Mutating a nanobody against a Weeksellaceae oxidoreductase molybdopterin-binding domain-containing protein

Target sequence: MKKIQILIFLFVFSSAFSQSDFKLKVSGDVLHPLEFTLSDLSKLKHKNASLKDKDGNTHIYSGIALQDILLKAGVPSGKELHGENLSKYLLVKCTDGYQVLFSLAELDPSIADKNIIIADSVDGKPLPDAKGPLRIVAEGEKKPARSPYQVAALVIGKINK

Starting nanobody: EVQLVESGGGLVQPGRSLTLSCAASGFISRLPSVGWYRQAPGKQRELVAAIGSTIIKYADSVKGRFTISRDNAKNSIYLQMNSLRPEDTALYYCAARDFNTDERYWGQGTQVTVSS

The predicted pose of the binder on its target:
């Protein structure tokens, strides 16, 4: 009886500590730098995007449209996305130094019909530890190179002179 | 299908140095991130150092003591570990993202033990 309760306590402690530490940072050329916990992200509007795994099986990811995150940070969109704002980009940074880039234009539904989300779940469950807690899903691309797992930060940049 | 093989682990005294090596069977220059992870008994595997697209990342606990490098001609990555401490004791794994970034390849691990 006492030994079983000790084991249960240890598992609960480990889970709670790991979950409370993560924050997605949004920074760079933004009006409002942001930090999101996983709980913060779970409360935002979610949409689906599909991605095939290495065996060709399709998995349904659920997450937030990347542009919706950028709008909260005050990034130019819609009618404001013209002139020099068209040369701005989103840099996605992963925990292991992997980085990929999106133009603001390709993320904006007034310009492009792309479905690009930052996902916190797959097939109705949280992402597995090897991929989580967050993954970009750029739906419809021939390779998942711009759908990186273990995303740590989003940085807005612009081309300088 | 990249295979990774680590070497260079062993038993060392605190304050000493070790160099870990990782040989790859494929073109390491085409992998978008290559690096080292470690796992101590009863702990989760953690990133130690990685060479990504344009930057090198280090865990805070090893900054200034460890240096990662890549030799594309020899298809290898290295971890120079200086000023080793008992808390650096762990099984060290070489790892890489695949070409498509959907999976991570892992080596078998090499043990580093730091004790008096």
């Amino acid at each position: 009886m006492k030994k079983i309760q000790i084991l249960i306590f240890l598992f609960v402690f480990s889970s709670a500590f790991s979950q409370s530490d993560f924050k997605l940072k949004v920074s760079g050329d933004v009006l409002h730098p942001l930090e999101f916990t996983l709980s913060d992200l779970s409360k935002l509007k979610h949409k689906n995007a599909s991605l095939k795994d290495k065996d060709g099986n399709t998995h349904i990811y659920s997450g937030i449209a990347l542009q919706d995150i950028l709008l909260k940070a005050g990034v130019p969109s819609g009618k404001e996305l013209h002139g020099e704002n068209l040369s701005k980009y989103l840099l996605v940074k992963c925990t292991d130094g992997y980085q990929v880039l999106f133009s603001l234009a390709e993320l904006d539904p007034s310009i492009a019909d792309k479905n690009i989300i930052i996902a916190d779940s797959v097939d109705g469950k949280p992402l597995p530890d090897a991929k989580g807690p967050l993954r970009i899903v750029a739906e419809g691309e021939k390779k998942p190179a711009r759908s990186p797992y273990q995303v740590a930060a989003l940085v807005i940049g612009k081309i300088n002179k | 299908e990249v295979q990774l093989v680590e070497s260079g682990g062993g038993l060392v005294q605190p304050g000493r140095s070790l160099t870990l090596s990782c040989a790859a069977s494929g073109f390491i220059s085409r992998l978008p991130s290559v690096g080292w992870y470690r796992q101590a008994p009863g702990k989760q595997r953690e990133l130690v150092a990685a060479i990504g697209s344009t930057i090198i990342k280090y865990a805070d606990s090893v900054k200034g003591r460890f240096t990662i490098s890549r030799d594309n001609a020899k298809n290898s990555i290295y971890l120079q570990m200086n000023s080793l401490r008992p808390e650096d004791t762990a099984l060290y794994y070489c790892a890489a993202r695949d070409f498509n970034t959907d999976e991570r390849y892992w080596g078998q691990g090499t043990q580093v033990t730091v004790s008096s």

The site on the target comprises the stretch from Cys94 to Gln99, loop residues between Lys143 and Gln150, and neighbors including the basic Lys54, Lys131 and Arg135. Numbering runs sequentially along each chain and follows no antibody scheme. All structures and effects described here are computed predictions, not measurements. Each trial is made on, and compared with, the best design so far, called the template.

Trial 1. What does Ile51His/Arg97Gln/Asp102Tyr do to the starting nanobody?

Result: Predicted affinity decreases sharply, and no reliable complex emerges. The mutations remove salt bridges from binder Arg97 to target Asp96, and from binder Asp102 to target Lys131 and Arg135. Losing these charges is a plausible cause, though the three effects cannot be separated.

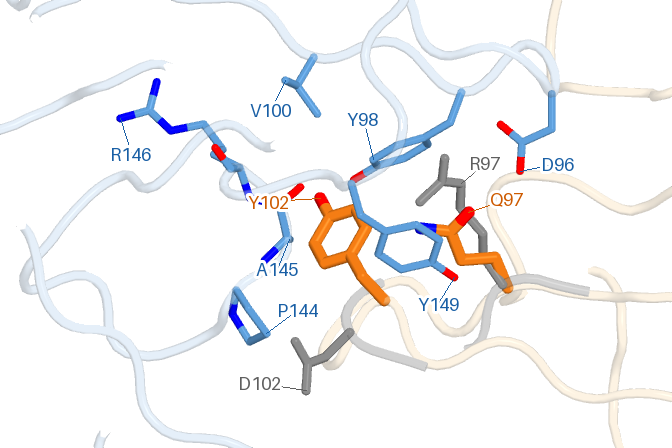
Asp102Tyr and Arg97Gln overlaid on the template's pose, with old side chains gray, new ones orange and target residues, including Asp96, Tyr98 and Tyr149, blue. Each close-up shows one of several predicted models, with close polar atoms joined by dashes; some don't hold up in repeat predictions, and the text doesn't count them.

Trial 2. How does Gly52Ile in CDR2 fare?

Result: The variant is predicted to bind much more weakly and cannot be placed with confidence. The glycine lies just against target Asp96, Gly97 and Tyr98, probably leaving no room for a branched side chain.

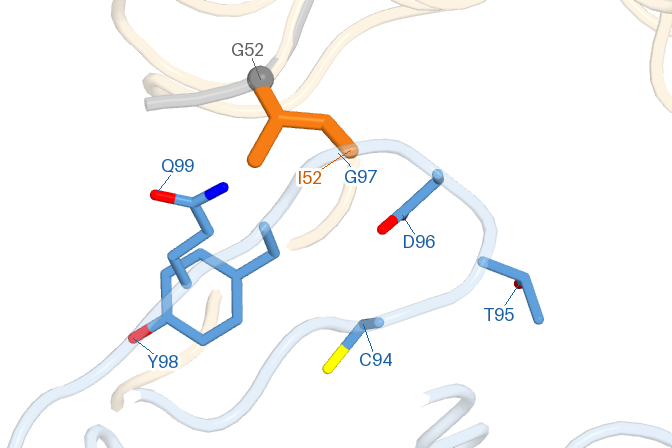
Gly52Ile overlaid on the template's pose, beside target Asp96, Gly97 and Tyr98.

Trial 3. What follows from Arg97Asn/Asn100Met/Glu103Trp in CDR3?

Result: Predicted affinity decreases greatly, leaving the binding mode uncertain. A short, neutral asparagine cannot reproduce the arginine's salt bridge to target Asp96, and tryptophan adds bulk where glutamate rested against target Lys54. Any of the three mutations could contribute.

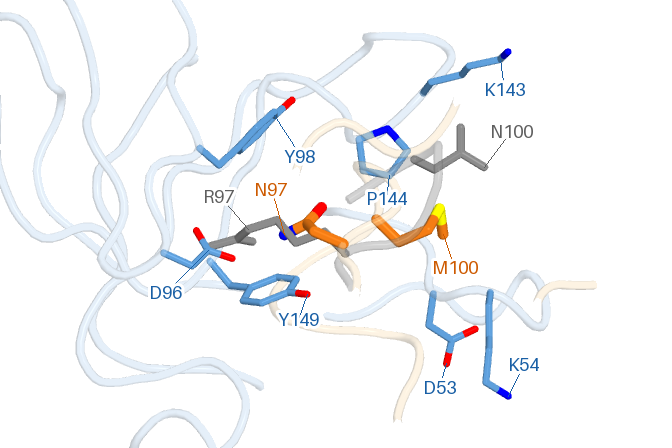
Arg97Asn and Asn100Met on the template's pose, with target Asp96, Lys143 and Tyr149.

Trial 4. What is the effect of Ile55Thr in CDR2?

Result: The variant is predicted to bind more tightly and becomes the template. Isoleucine packed against target Gly97, whereas threonine only grazes target Gly97 and Gln99, and binder Lys57 loses its packing with target Thr95. These lighter contacts do not explain the gain.

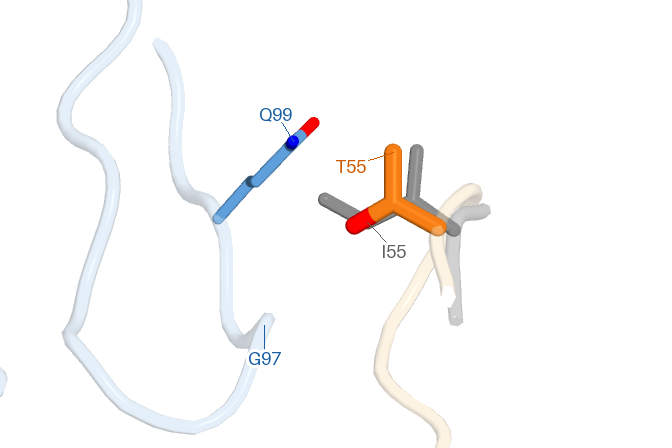
Ile55Thr beside target Gly97 and Gln99.

Trial 5. What happens with Lys57Val/Phe99Glu/Asn100Glu?

Result: Predicted affinity increases, and all three mutations join the template. In CDR3, Glu100 forms a salt bridge with target Lys143, which asparagine only brushed. Binder Glu99 keeps the phenylalanine's contact with target Ala145 and adds target Tyr98, while CDR2 position 57 stays in faint contact. Acidic residues may suit this lysine-bearing loop, but this trial singles out no mutation.

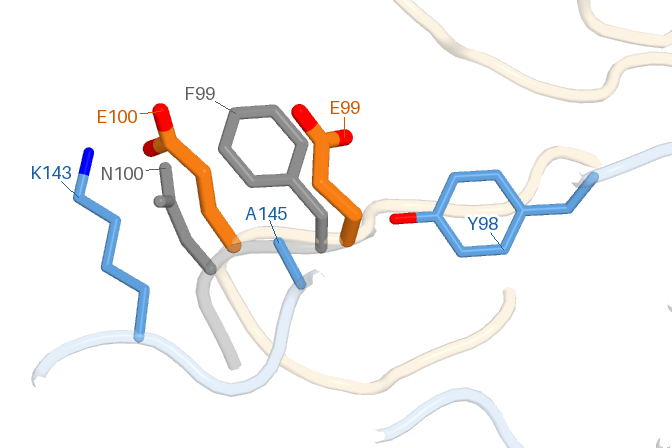
Phe99Glu and Asn100Glu with target Tyr98, Lys143 and Ala145.

Trial 6. How does Pro32Ala in CDR1 compare?

Result: It is predicted to bind more weakly. Alanine still lies against target Tyr98, but binder Arg97 loses contact with target Cys94, and binder Glu103 loses its backbone hydrogen bond to target Tyr149. Proline's rigidity may help position the neighboring CDR3.

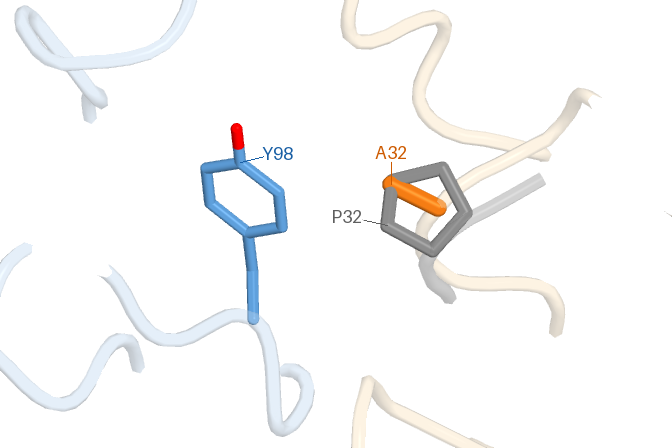
Pro32Ala beside target Tyr98.

Trial 7. What comes of Gly52Arg/Arg97Glu/Asp102Leu?

Result: Predicted affinity decreases steeply, with no dependable pose. Binder position 97 would now present a negative charge to target Asp96, leucine cannot pair with target Lys131 and Arg135, and arginine probably crowds the glycine's space. Each is a possible cause.

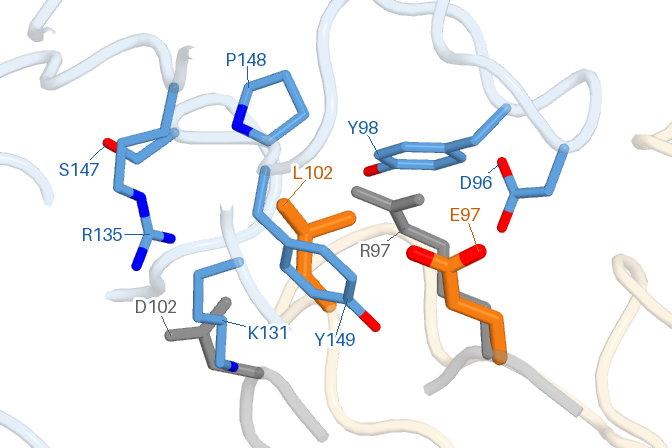
Asp102Leu and Arg97Glu on the template's pose, with target Asp96, Lys131 and Arg135.

Trial 8. What does Arg104Thr in CDR3 do?

Result: The variant is predicted to bind much more weakly. A salt bridge to target Asp96 and a hydrogen bond to target Gln150 give way to a hydrogen bond with target Tyr149. In CDR2, Ser53 and Thr54 also lose hydrogen bonds to target Gly97 and Gln99. A new backbone bond between binder Glu99 and target Ala145 apparently cannot compensate.

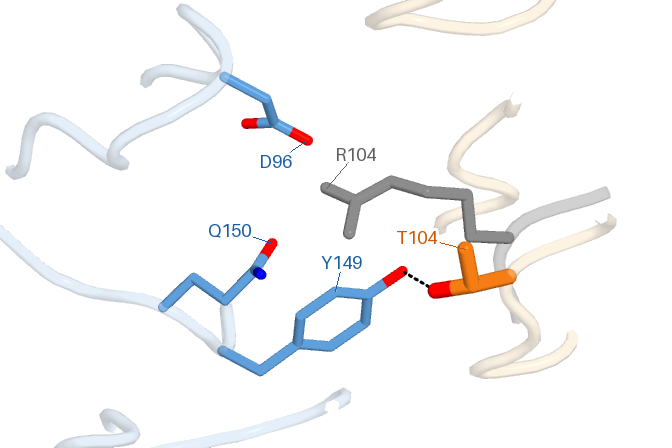
Arg104Thr with target Asp96, Tyr149 and Gln150.

Trial 9. And Arg104Asn at the same position?

Result: Predicted affinity decreases. The same arginine and CDR2 bonds disappear, but asparagine packs against target Tyr149 and hydrogen bonds to it through both backbone and side chain. That may explain why it costs less than threonine, while both results suggest a preference for a long, positive side chain.

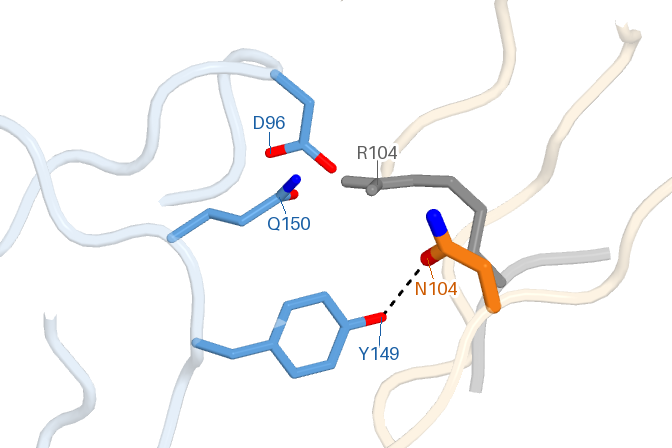
Arg104Asn with target Asp96, Tyr149 and Gln150.

Trial 10. How does Arg97Val fare?

Result: Predicted affinity decreases greatly, and no convincing complex forms. The arginine pairs with target Asp96, hydrogen bonds to the backbone of target Tyr149, and lies against target Cys94, Tyr98 and Tyr149. Valine has neither its charge nor its reach, and this mutation alone suffices to unsettle the modelled interface.

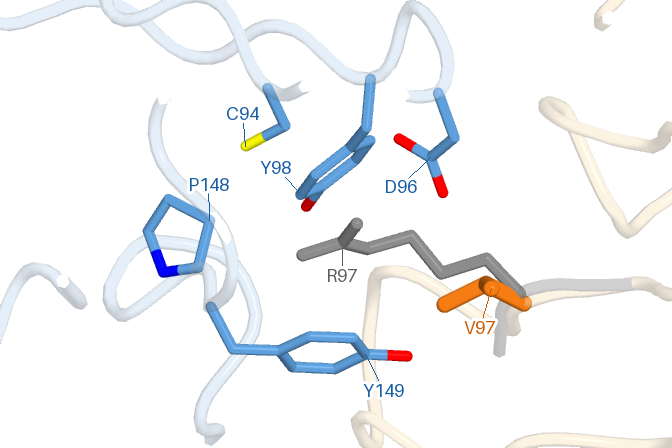
Arg97Val on the template's pose, with target Cys94, Asp96, Tyr98 and Tyr149.

Trial 11. What about Ser33Tyr/Arg97Tyr/Asp102Glu?

Result: The variant is predicted to bind far more weakly, and its placement is unresolved. Bulky rings replace two partners of target Asp96, while binder position 102 keeps its charge but grows longer. Given the previous trial, losing the arginine could be enough, so the other mutations cannot be judged.

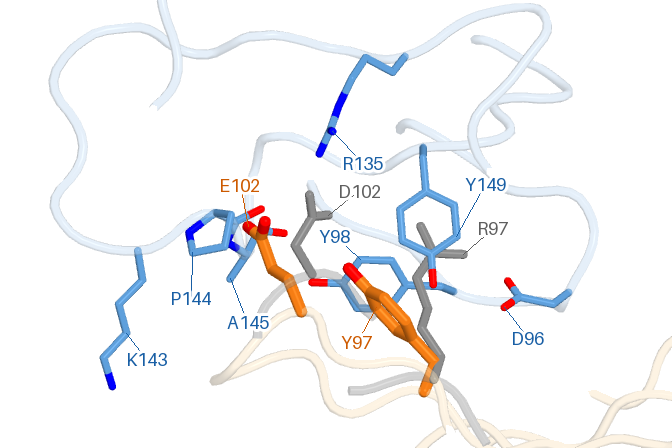
Asp102Glu and Arg97Tyr on the template's pose, with target Asp96, Arg135 and Tyr149.

Trial 12. What is the effect of Ser33Gly/Ser53Met/Thr55Val?

Result: Predicted affinity decreases sharply. Glycine gives up the serine's hydrogen bonds to target Asp96, methionine loses the backbone bond to target Gly97, and binder Thr54 no longer bonds to target Gln99. Valine settles against target Gly97, but the combined polar losses seem to outweigh this.

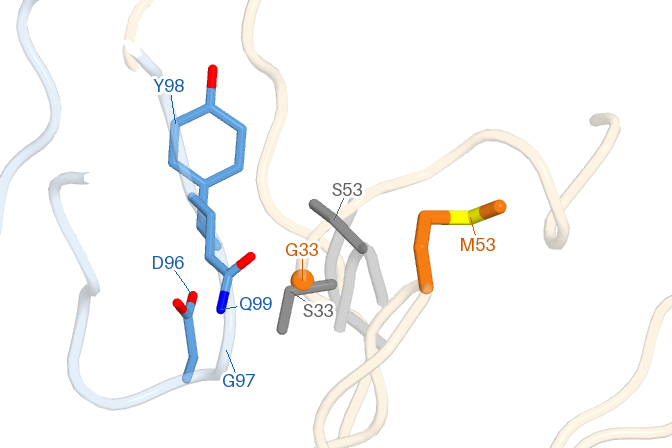
Ser33Gly and Ser53Met along target Asp96 to Gln99.

Trial 13. What does Thr101Ile in CDR3 change?

Result: The variant is predicted to bind more tightly and becomes the template. Threonine only skims target Lys54, and isoleucine is similarly loose against target Lys54 and Pro144. Contacts this faint offer no clear reason for the gain.

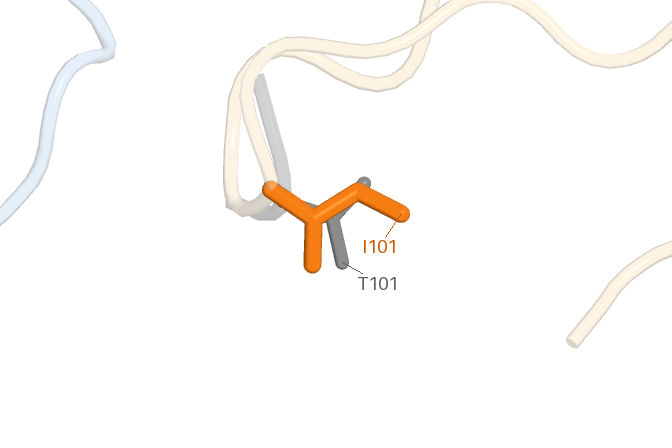
Thr101Ile, with no target residue close enough to be drawn.

Trial 14. How does Glu99His/Ile101Val/Glu103Arg compare?

Result: Predicted affinity decreases greatly. Binder position 103 loses its salt bridge to target Lys131 and now holds a positive charge near target Lys54. Histidine sits more loosely than glutamate on target Tyr98 and Ala145, and binder Ser53 loses its hydrogen bonds. Charge repulsion is a likely contributor, though it is not tested alone.

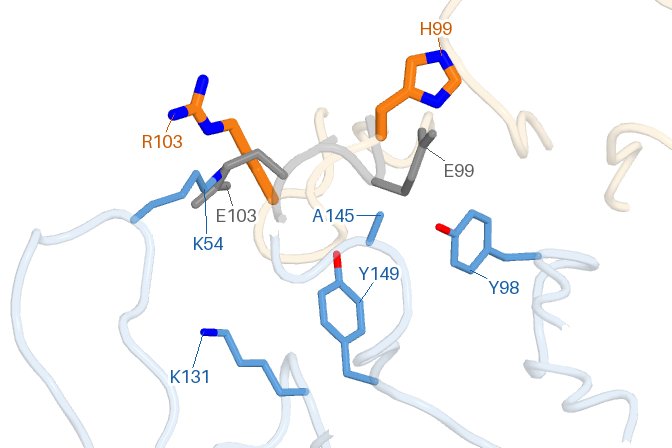
Glu103Arg and Glu99His with target Lys54, Tyr98, Lys131 and Ala145.

Trial 15. What happens with Ser33Asn in CDR1?

Result: It is predicted to bind more weakly. Asparagine keeps the hydrogen bond to the backbone of target Asp96 and meets target Tyr98, but loses the bond to the aspartate's side chain. Binder Ser53 and Thr54 lose their hydrogen bonds too, suggesting that the larger residue nudges CDR2 away.

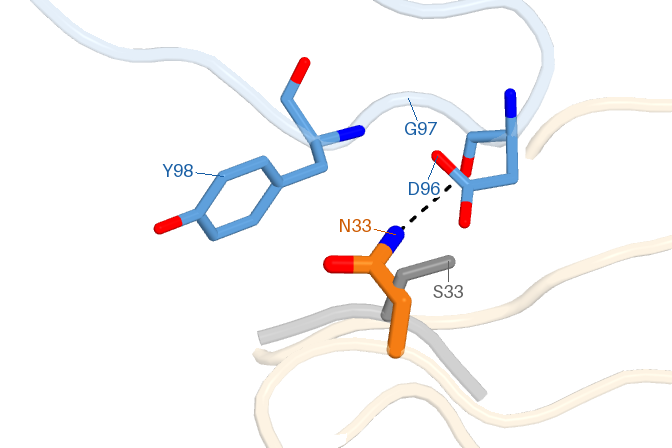
Ser33Asn beside target Asp96, Gly97 and Tyr98.

Trial 16. What follows from Thr54Ser in CDR2?

Result: Predicted affinity is essentially unchanged, and the template keeps threonine. Both residues hydrogen bond to target Gln99, so the threonine's methyl group appears to add little.

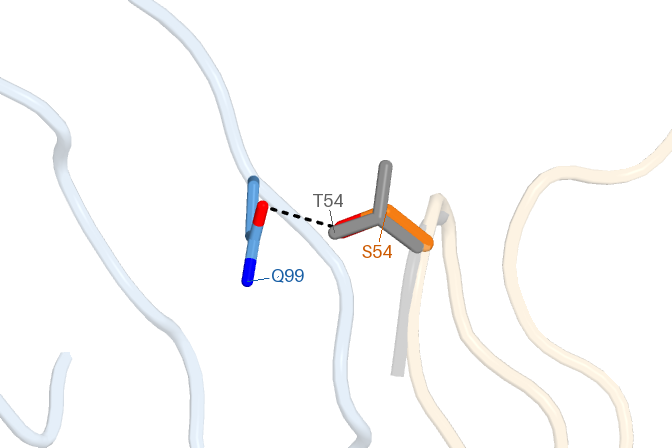
Thr54Ser beside target Gln99.

Trial 17. What does Glu99Phe, a return to the starting residue, do?

Result: Predicted affinity decreases. Glutamate fits against target Tyr98 and Ala145, which phenylalanine only brushes, and binder Asp102 loses its packing with target Pro144. This single reversal suggests that binder Glu99 contributes to the gain in trial 5.

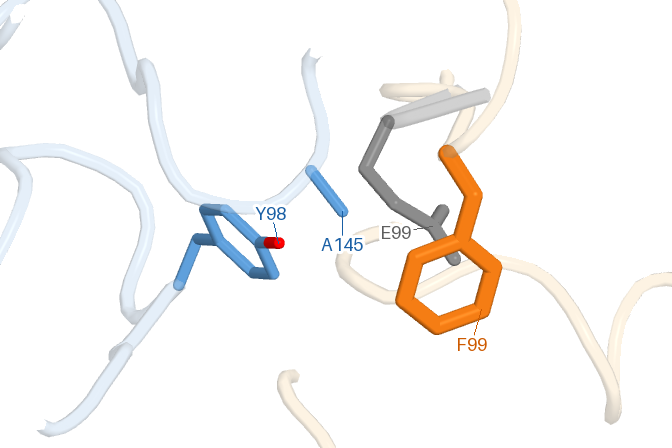
Glu99Phe with target Tyr98 and Ala145.

Which design is best overall? The template from trial 13, carrying Ile55Thr/Lys57Val/Phe99Glu/Asn100Glu/Thr101Ile, is predicted to bind much more tightly than the start, with a confidently modelled interface.

Final nanobody: EVQLVESGGGLVQPGRSLTLSCAASGFISRLPSVGWYRQAPGKQRELVAAIGSTTIVYADSVKGRFTISRDNAKNSIYLQMNSLRPEDTALYYCAARDEEIDERYWGQGTQVTVSS

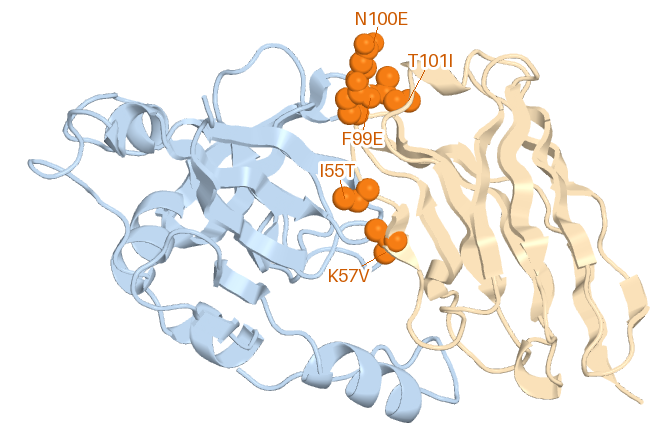
The final complex, with the target pale blue, the binder pale orange and side chains that differ from the start as orange spheres.

What does this target want from a binder? The predictions favor surrounding target Asp96 with long, positive side chains at binder Arg97 and Arg104 and a small hydroxyl at binder Ser33. They also favor an acidic stretch between the arginines: binder Glu99 rests on target Tyr98 and Ala145, while binder Asp102 and Glu103 face target Lys54, Lys131 and Arg135, although these two acids are only ever mutated alongside other residues.

Along target Gly97 to Gln99, the predictions favor a close fit, with binder Pro32 and Gly52, hydrogen bonds from binder Ser53, either serine or threonine at binder position 54, and threonine over isoleucine at 55. Isoleucine is preferred to threonine at binder position 101, for unclear reasons. They disfavor replacing either arginine, adding bulk at binder positions 33 or 52 and, less certainly, placing a positive charge beside the target's lysines.